# Nanobody contacts on a gp6-like head-tail connector protein

The surface covered by this nanobody was a mostly helical face of the phage gp6-like head-tail connector protein from Mycobacteriaceae. It mixed small polar, acidic and nonpolar side chains, with loops along its edges. The structures and all effects on binding were computed by a model, and nothing was measured in an assay.

Target: MAAVTATQLGAYLNRTLNTTQADAVITMVTSLAESYTRGVGFTDHIPNSEIAAVVLGASARVISNARGLEFSEQYGPQSVAFHAAFGSWTVAEVFCLNRFRRRSA

Starting nanobody: DVQLVESGGGVVQPGGSLRLSCVASGYTYGILVWGWYRQAPGKEREKVAHIKIVGDTDYADSAKGRFTISRDESKNTVYLQMNSLRPEDTAAYYCRADSLRGGKAYWGQGTLVTVSS

Structure prediction before any mutation:
């Protein structure tokens, strides 16, 4: 299991990214996914491969939706700009994440 | 690459309150969890409270109902509001941050809290 990285996101989007922005977006999306599954599918905050794919795709969506999106020390990763760019989980993302909510195997 | 500096410790009487602060500096764009730990003399370091970047909080049983962790995103600062302090809360309090970047945990140098009459 490995954390989603700015390098993976750049490769996924076939673009050179602002690393600070990419790290902030990935961190927020990873934490949102962990909150959604209540920790199921995570080890020390690192997602399994299935959840990592969701995080990667959702992070790509946030980066792509965010015209001039900036994270600064004053505004932080939970800024209004992030929430506007994220919106909500897509149906496909929820479908995957729901397999990891607190349920019996 | 992350430095954590705690402040706000001191000496208080039982029943008193303190607010601890932890200012993060350096490359903070991978930190997903901040937390407070404490270590009393002769004891192992133990979790007090965690706060995630999305706002979820988690508390040790000994802290529930008395302590509140919070975060000021604009100042890169995490707080621990400690109310109804007891002598057994006497300890060195440490700030910790967990980063996804490199899978690293960072620790502050600690701030001393003494609760005595």
């Amino acid at each position: 299991m490995a954390a989603v990285t700015a390098t993976q996101l750049g490769a996924y989007l076939n673009r050179t990214l602002n690393t600070t922005q990419a790290d902030a977006v990935i961190t927020m999306v990873t934490s949102l996914a962990e909150s959604y599954t209540r920790g199921v599918g995570f080890t020390d905050h690192i997602p399994n491969s299935e959840i990592a794919a969701v995080v990667l795709g959702a992070s790509a969506r946030v980066i792509s939706n965010a015209r001039g999106l900036e994270f600064s020390e004053q505004y932080g990763p939970q800024s209004v700009a992030f929430h506007a760019a994220f919106g909500s989980w897509t149906v496909a993302e929820v479908f995957c994440l729901n397999r990891f909510r607190r349920r019996s195997a | 690459d992350v430095q954590l500096v705690e402040s706000g410790g001191g000496v208080v009487q039982p029943g008193g309150s303190l607010r601890l602060s932890c200012v993060a500096s350096g490359y903070t764009y991978g930190i997903l969890v901040w937390g407070w730990y404490r270590q009393a003399p002769g004891k192992e370091r133990e979790k007090v409270a965690h706060i995630k970047i999305v706002g979820d909080t988690d508390y040790a049983d000994s802290a529930k109902g008395r302590f509140t962790i919070s975060r000021d995103e604009s100042k890169n600062t995490v707080y621990l509001q400690m109310n109804s302090l007891r002598p057994e809360d006497t300890a060195a309090y440490y700030c910790r941050a967990d980063s996804l970047r490199g899978g690293k945990a960072y620790w502050g140098q600690g701030t001393l809290v003494t609760v005595s009459s």

Residues are numbered sequentially along each chain, without an antibody numbering scheme. All mutations were in the binder, and each mutant was compared with the baseline, the best design up to that point.

## CDR1 and CDR3 around target H45

Consider L32V+L100M, which left predicted binding about where it was. Binder position 32 lay against target H45 as either leucine or valine. Methionine at 100 kept leucine's contact with target T30, gave up H45 and reached I26 and T27. Elsewhere, binder V54 met target M28, E73 met target P77, and D98 hydrogen-bonded to target H45. These additions brought no net gain, and the starting design remained the baseline.

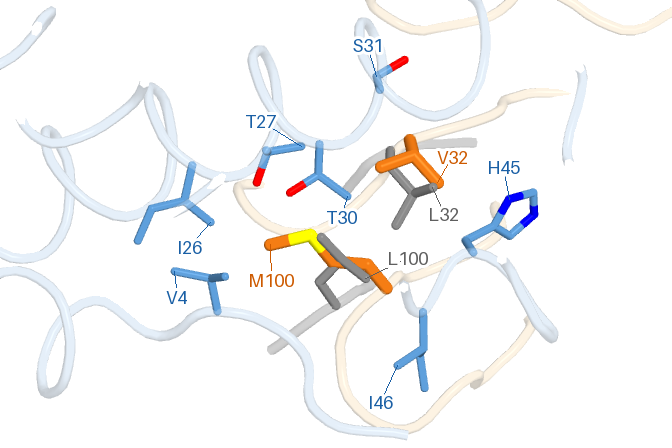
L32V+L100M near target I26, T27, T30 and H45, with old side chains in gray, new ones in orange and target residues in blue. Each close-up shows one of several predicted models, with close polar atoms joined by dashes; the text follows the consensus of the predictions, so the two can differ.

With L32V alone, the modelled interaction gained strength over the baseline. Valine kept target H45 and added T27, perhaps because a shorter side chain let CDR1 settle closer to the helix. This suggested that the methionine had offset a benefit in the double mutant. L32V became the baseline.

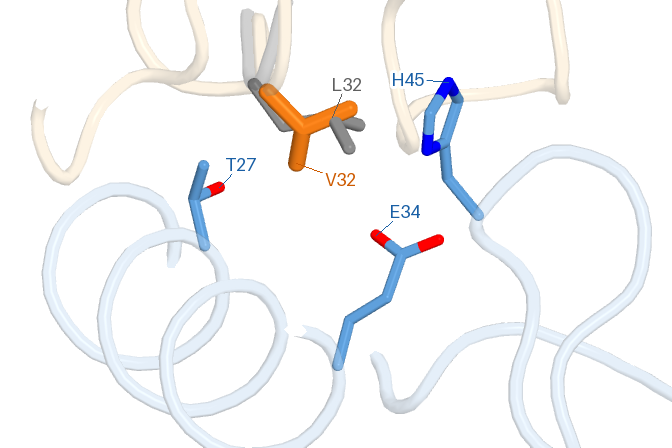
L32V beside target T27, E34 and H45.

## CDR2 on the helical face

The I53S mutant was predicted to be a far weaker binder than the baseline. Isoleucine had rested on target T27 and M28, whereas serine yielded no reliable bound structure. A small hydroxyl side chain probably could not replace that nonpolar cover.

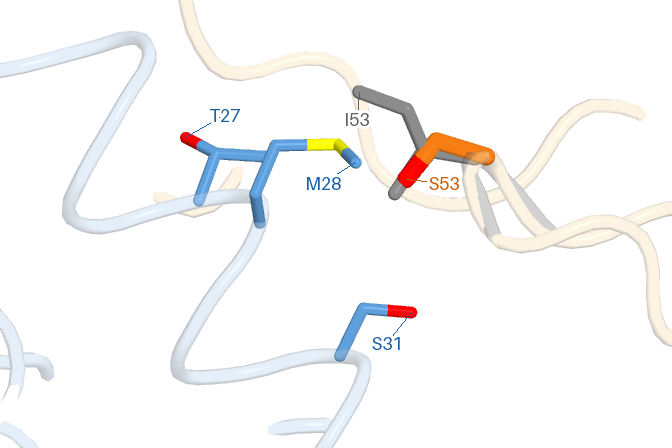
I53S overlaid on the baseline pose, with target T27, M28 and S31.

Between V54F and the baseline, the predicted advantage went to the baseline by a wide margin. Valine had sat against target M28, S31 and L32, and the phenylalanine mutant could not be placed with confidence. The ring preserved nonpolar character, so its bulk or rigid shape was the likelier problem.

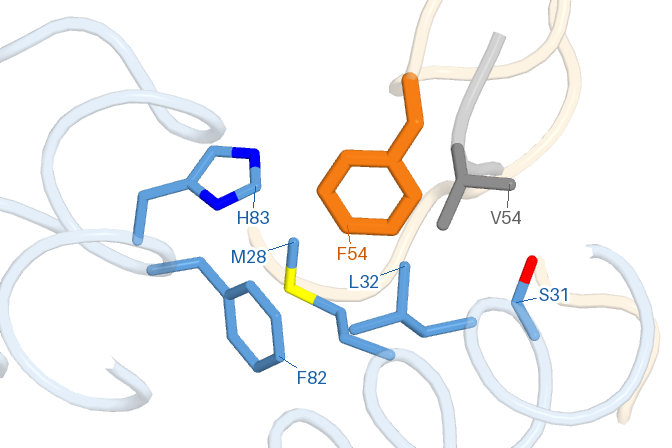
V54F among target M28, S31, L32, F82 and H83.

## CDR loops along the helix from target T20 to E34

When L100D was applied, predicted binding fell steeply. Leucine in CDR3 had covered target T27, T30 and H45; with aspartate, the binding mode became uncertain. Burying a carboxylate costs it its surrounding water, and this patch apparently offered too little in return.

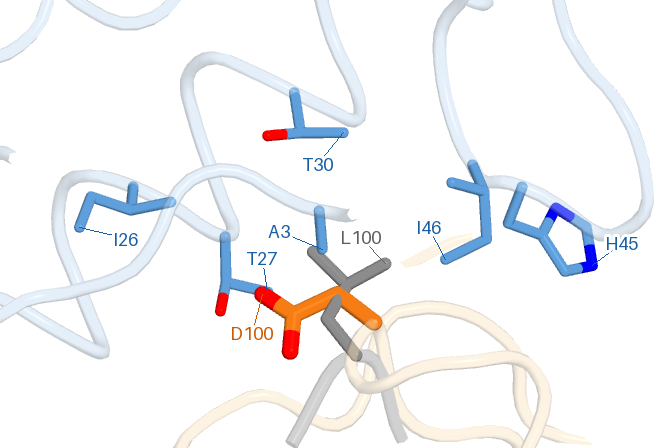
L100D overlaid on the baseline pose, with target T27, T30 and H45.

With Y29G engineered in, the target was expected to find the nanobody a much looser partner. This CDR1 tyrosine had leaned on target T20 and made a backbone hydrogen bond with T27. No dependable complex emerged with glycine, which removed the side chain and may also have made the loop too flexible.

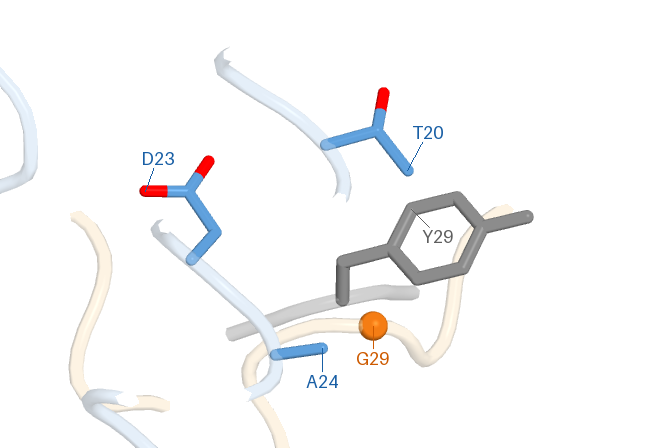
Y29G near target T20, D23 and A24.

Consider K52Y, which sharply worsened predicted binding. The CDR2 lysine had only grazed target S31 and E34, yet the tyrosine mutant had no credible pose. So light a contact did not explain the loss, although a positive charge near E34 may have mattered, or the ring may not have fitted.

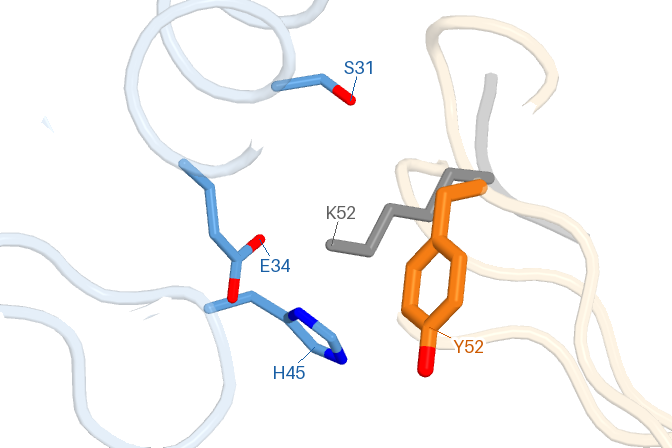
K52Y overlaid on the baseline pose, with target S31, E34 and H45.

The modelled interaction of the L100F mutant lost much of the baseline's strength. Leucine's contacts with target T27, T30 and H45 gave way to an uncertain arrangement. Being nonpolar was evidently not enough here, and a flat ring may have suited the space poorly.

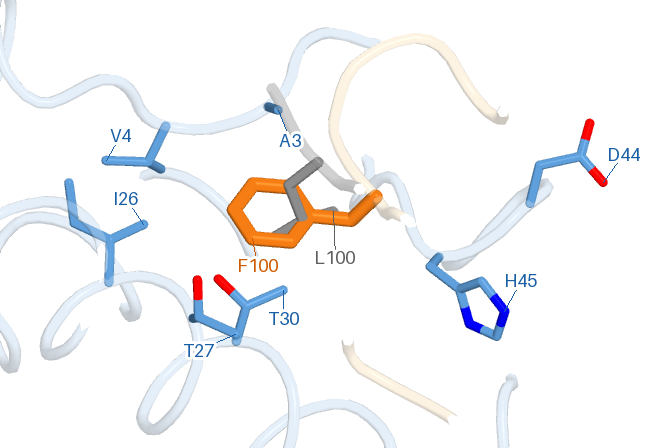
L100F among target I26, T27, T30 and H45.

The L100T mutant was computed to bind far more weakly than the baseline. Threonine retained target H45 but lost T27 and T30, and binder V33 also came away from H45. A new hydrogen bond from binder K52 to target S35 did not compensate. Position 100 appeared to need enough nonpolar length to reach the helix.

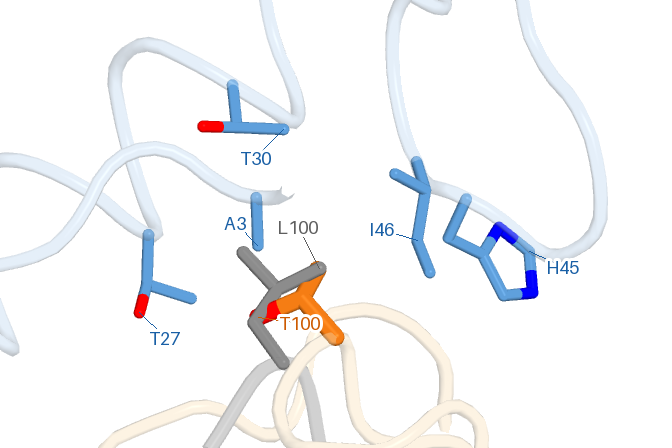
L100T near target T27, T30 and H45.

Setting V54G against the baseline gave a large predicted advantage to the baseline. Glycine had no side chain to lay on target M28, S31 and L32, and the model found no convincing complex. Together with V54F, this suggested that the site needed filling, but with a suitable shape.

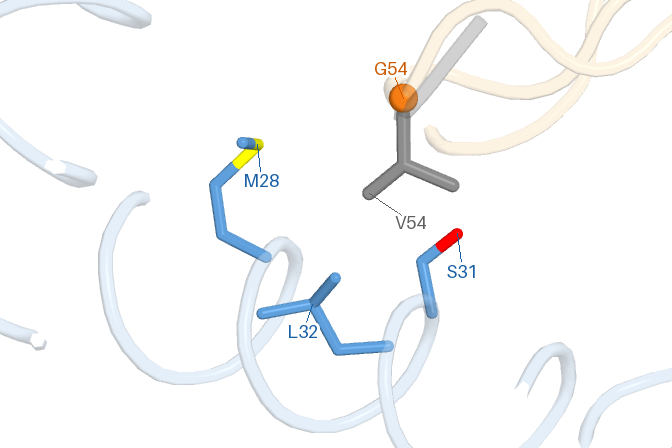
V54G overlaid on the baseline pose, with target M28, S31 and L32.

## CDR1 near target T20, D23 and T27

When Y29L was applied, predicted binding went down. Leucine preserved both the contact with target T20 and the backbone hydrogen bond with T27, so the differences lay elsewhere. Binder Y27 stopped packing against target D23, V32 left target T27, and framework E73 lost a hydrogen bond to the backbone of target Q78. Binder D98 gained packing and a hydrogen bond with target H45. The tyrosine ring may therefore have helped set the angle of the whole binder.

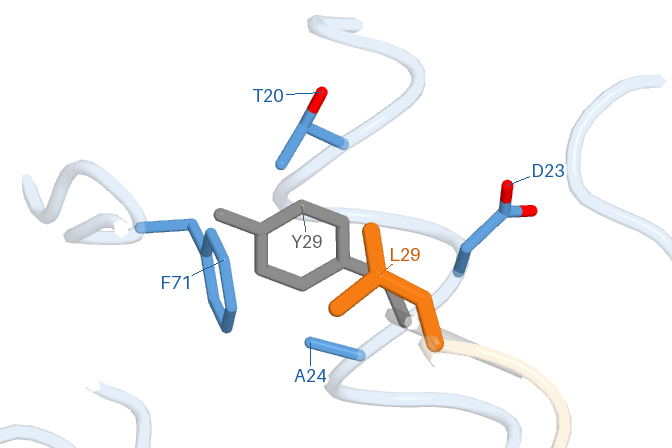
Y29L near target T20, D23 and A24.

With G30S+V32L engineered in, the nanobody was predicted to be a far looser partner. Binder G30 had just brushed target T27, and V32 had contacted T27 and H45; the mutant had no trustworthy pose. Restoring leucine undid the earlier gain, but the starting design had tolerated it. Serine therefore probably added to the damage, perhaps by crowding the helix, although it was never tried alone.

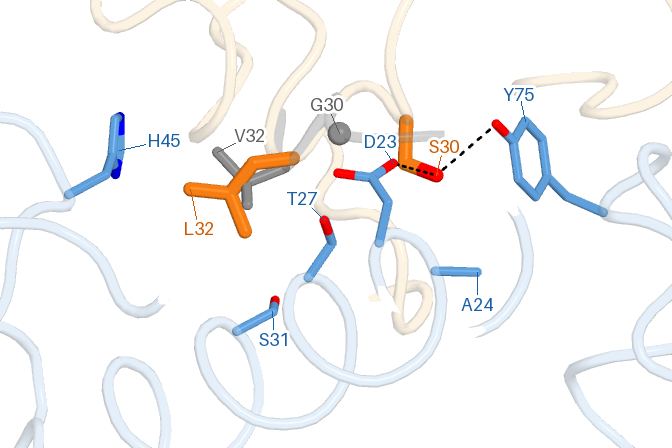
G30S+V32L near target D23, A24, T27, S31 and H45.

## CDR2 near target M28 and L32

Consider V54W, which greatly reduced predicted binding. Valine's fit against target M28, S31 and L32 was replaced by no well-defined pose. As with phenylalanine, a large aromatic side chain seemed hard to accommodate.

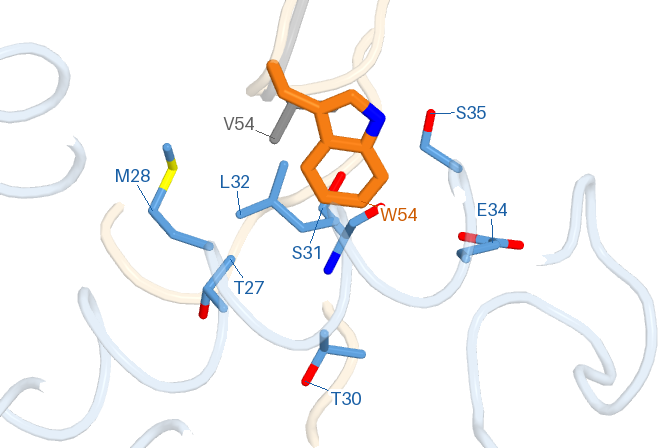
V54W overlaid on the baseline pose, with target M28, S31 and L32.

The V54L mutant's modelled interaction was stronger than the baseline's. Leucine kept target M28 and L32, let go of S31 and extended to S79 and F82. Its extra length and flexibility plausibly let it reach more nonpolar surface where rigid rings had not fitted. L32V+V54L became the baseline.

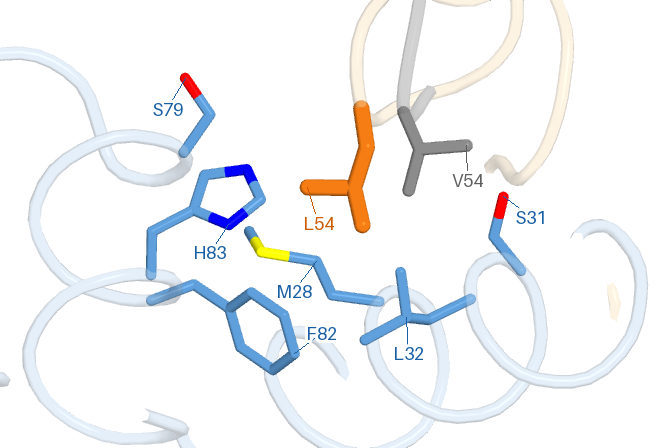
V54L among target M28, S31, L32, S79 and F82.

## CDR3 near target A3, D23 and I46

The D98F+G103E mutant was predicted to be a stronger binder than the baseline. Aspartate 98 had only skimmed target H45, and glycine 103 had made no steady contact. Both new side chains rested on target I46, and E103 also hydrogen-bonded to the backbone of target A3, while binder L100 lost H45. Covering I46 and anchoring near the target's N-terminus could each have helped, but neither mutation was tested separately. Both were carried into the baseline.

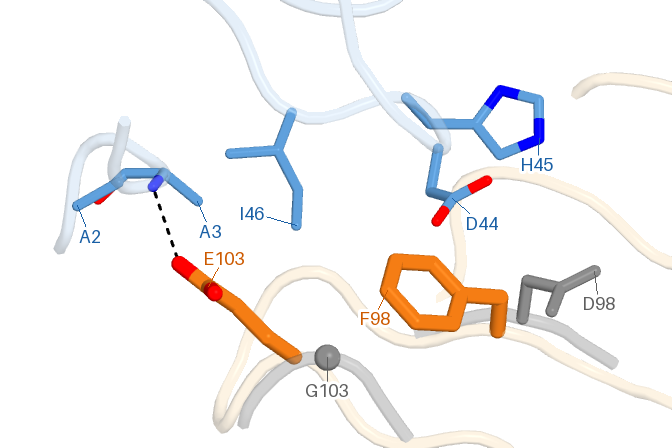
D98F+G103E near target A3, H45 and I46.

Between L100N+R101N and the baseline, the prediction strongly favored the baseline. L100 had lain on target A3, T27 and T30, and R101 had formed a salt bridge with target D23. The mutant could not be positioned reliably. It gave up nonpolar packing and a charge pair together, so the loss could not be assigned to either one.

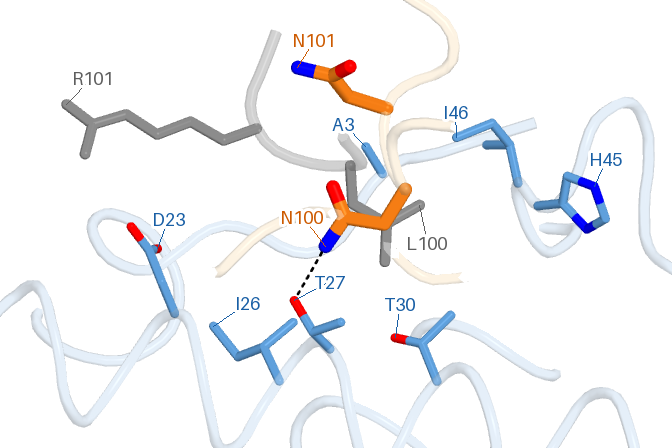
L100N+R101N near target A3, D23, T27 and T30.

## The whole interface

The best design was L32V+V54L+D98F+G103E. It had a confidently modelled interface and was predicted to bind far better than the starting nanobody.

Final sequence: DVQLVESGGGVVQPGGSLRLSCVASGYTYGIVVWGWYRQAPGKEREKVAHIKILGDTDYADSAKGRFTISRDESKNTVYLQMNSLRPEDTAAYYCRAFSLRGEKAYWGQGTLVTVSS

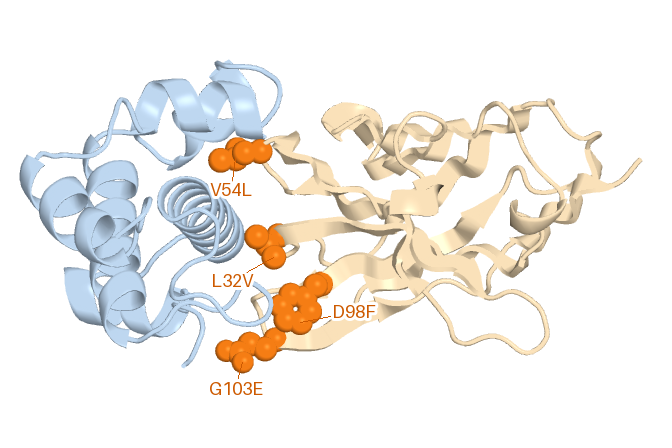
The final complex, with the target in pale blue, the binder in pale orange and side chains that differ from the start as orange spheres.

The predictions favored a core of medium-sized aliphatic side chains on the binder: V32 against target T27, S31 and H45; I53 on T27 and M28; L54 on M28, L32, F82 and H83; and L100 on A3, T27 and T30. At the edges, they favored keeping binder Y29 on target T20 and adding the F98 and E103 pair over target I46.

Polar contacts surrounded this core in the final model. Binder K52 and R101 formed salt bridges with target E34 and D23, respectively. Binder Y27 hydrogen-bonded to target D23, D56 to S35, and framework E73 to S79 and the Q78 backbone, although these three binder positions were never varied.

The predictions argued against aromatic rings at binder positions 52, 54 and 100, glycine at 29 or 54, leucine at 29, and short polar or acidic side chains in place of I53 or L100. Glycine remained the safer choice at 30. Overall, they favored close aliphatic packing on the helical face, with positive charges kept beside the target's acidic residues.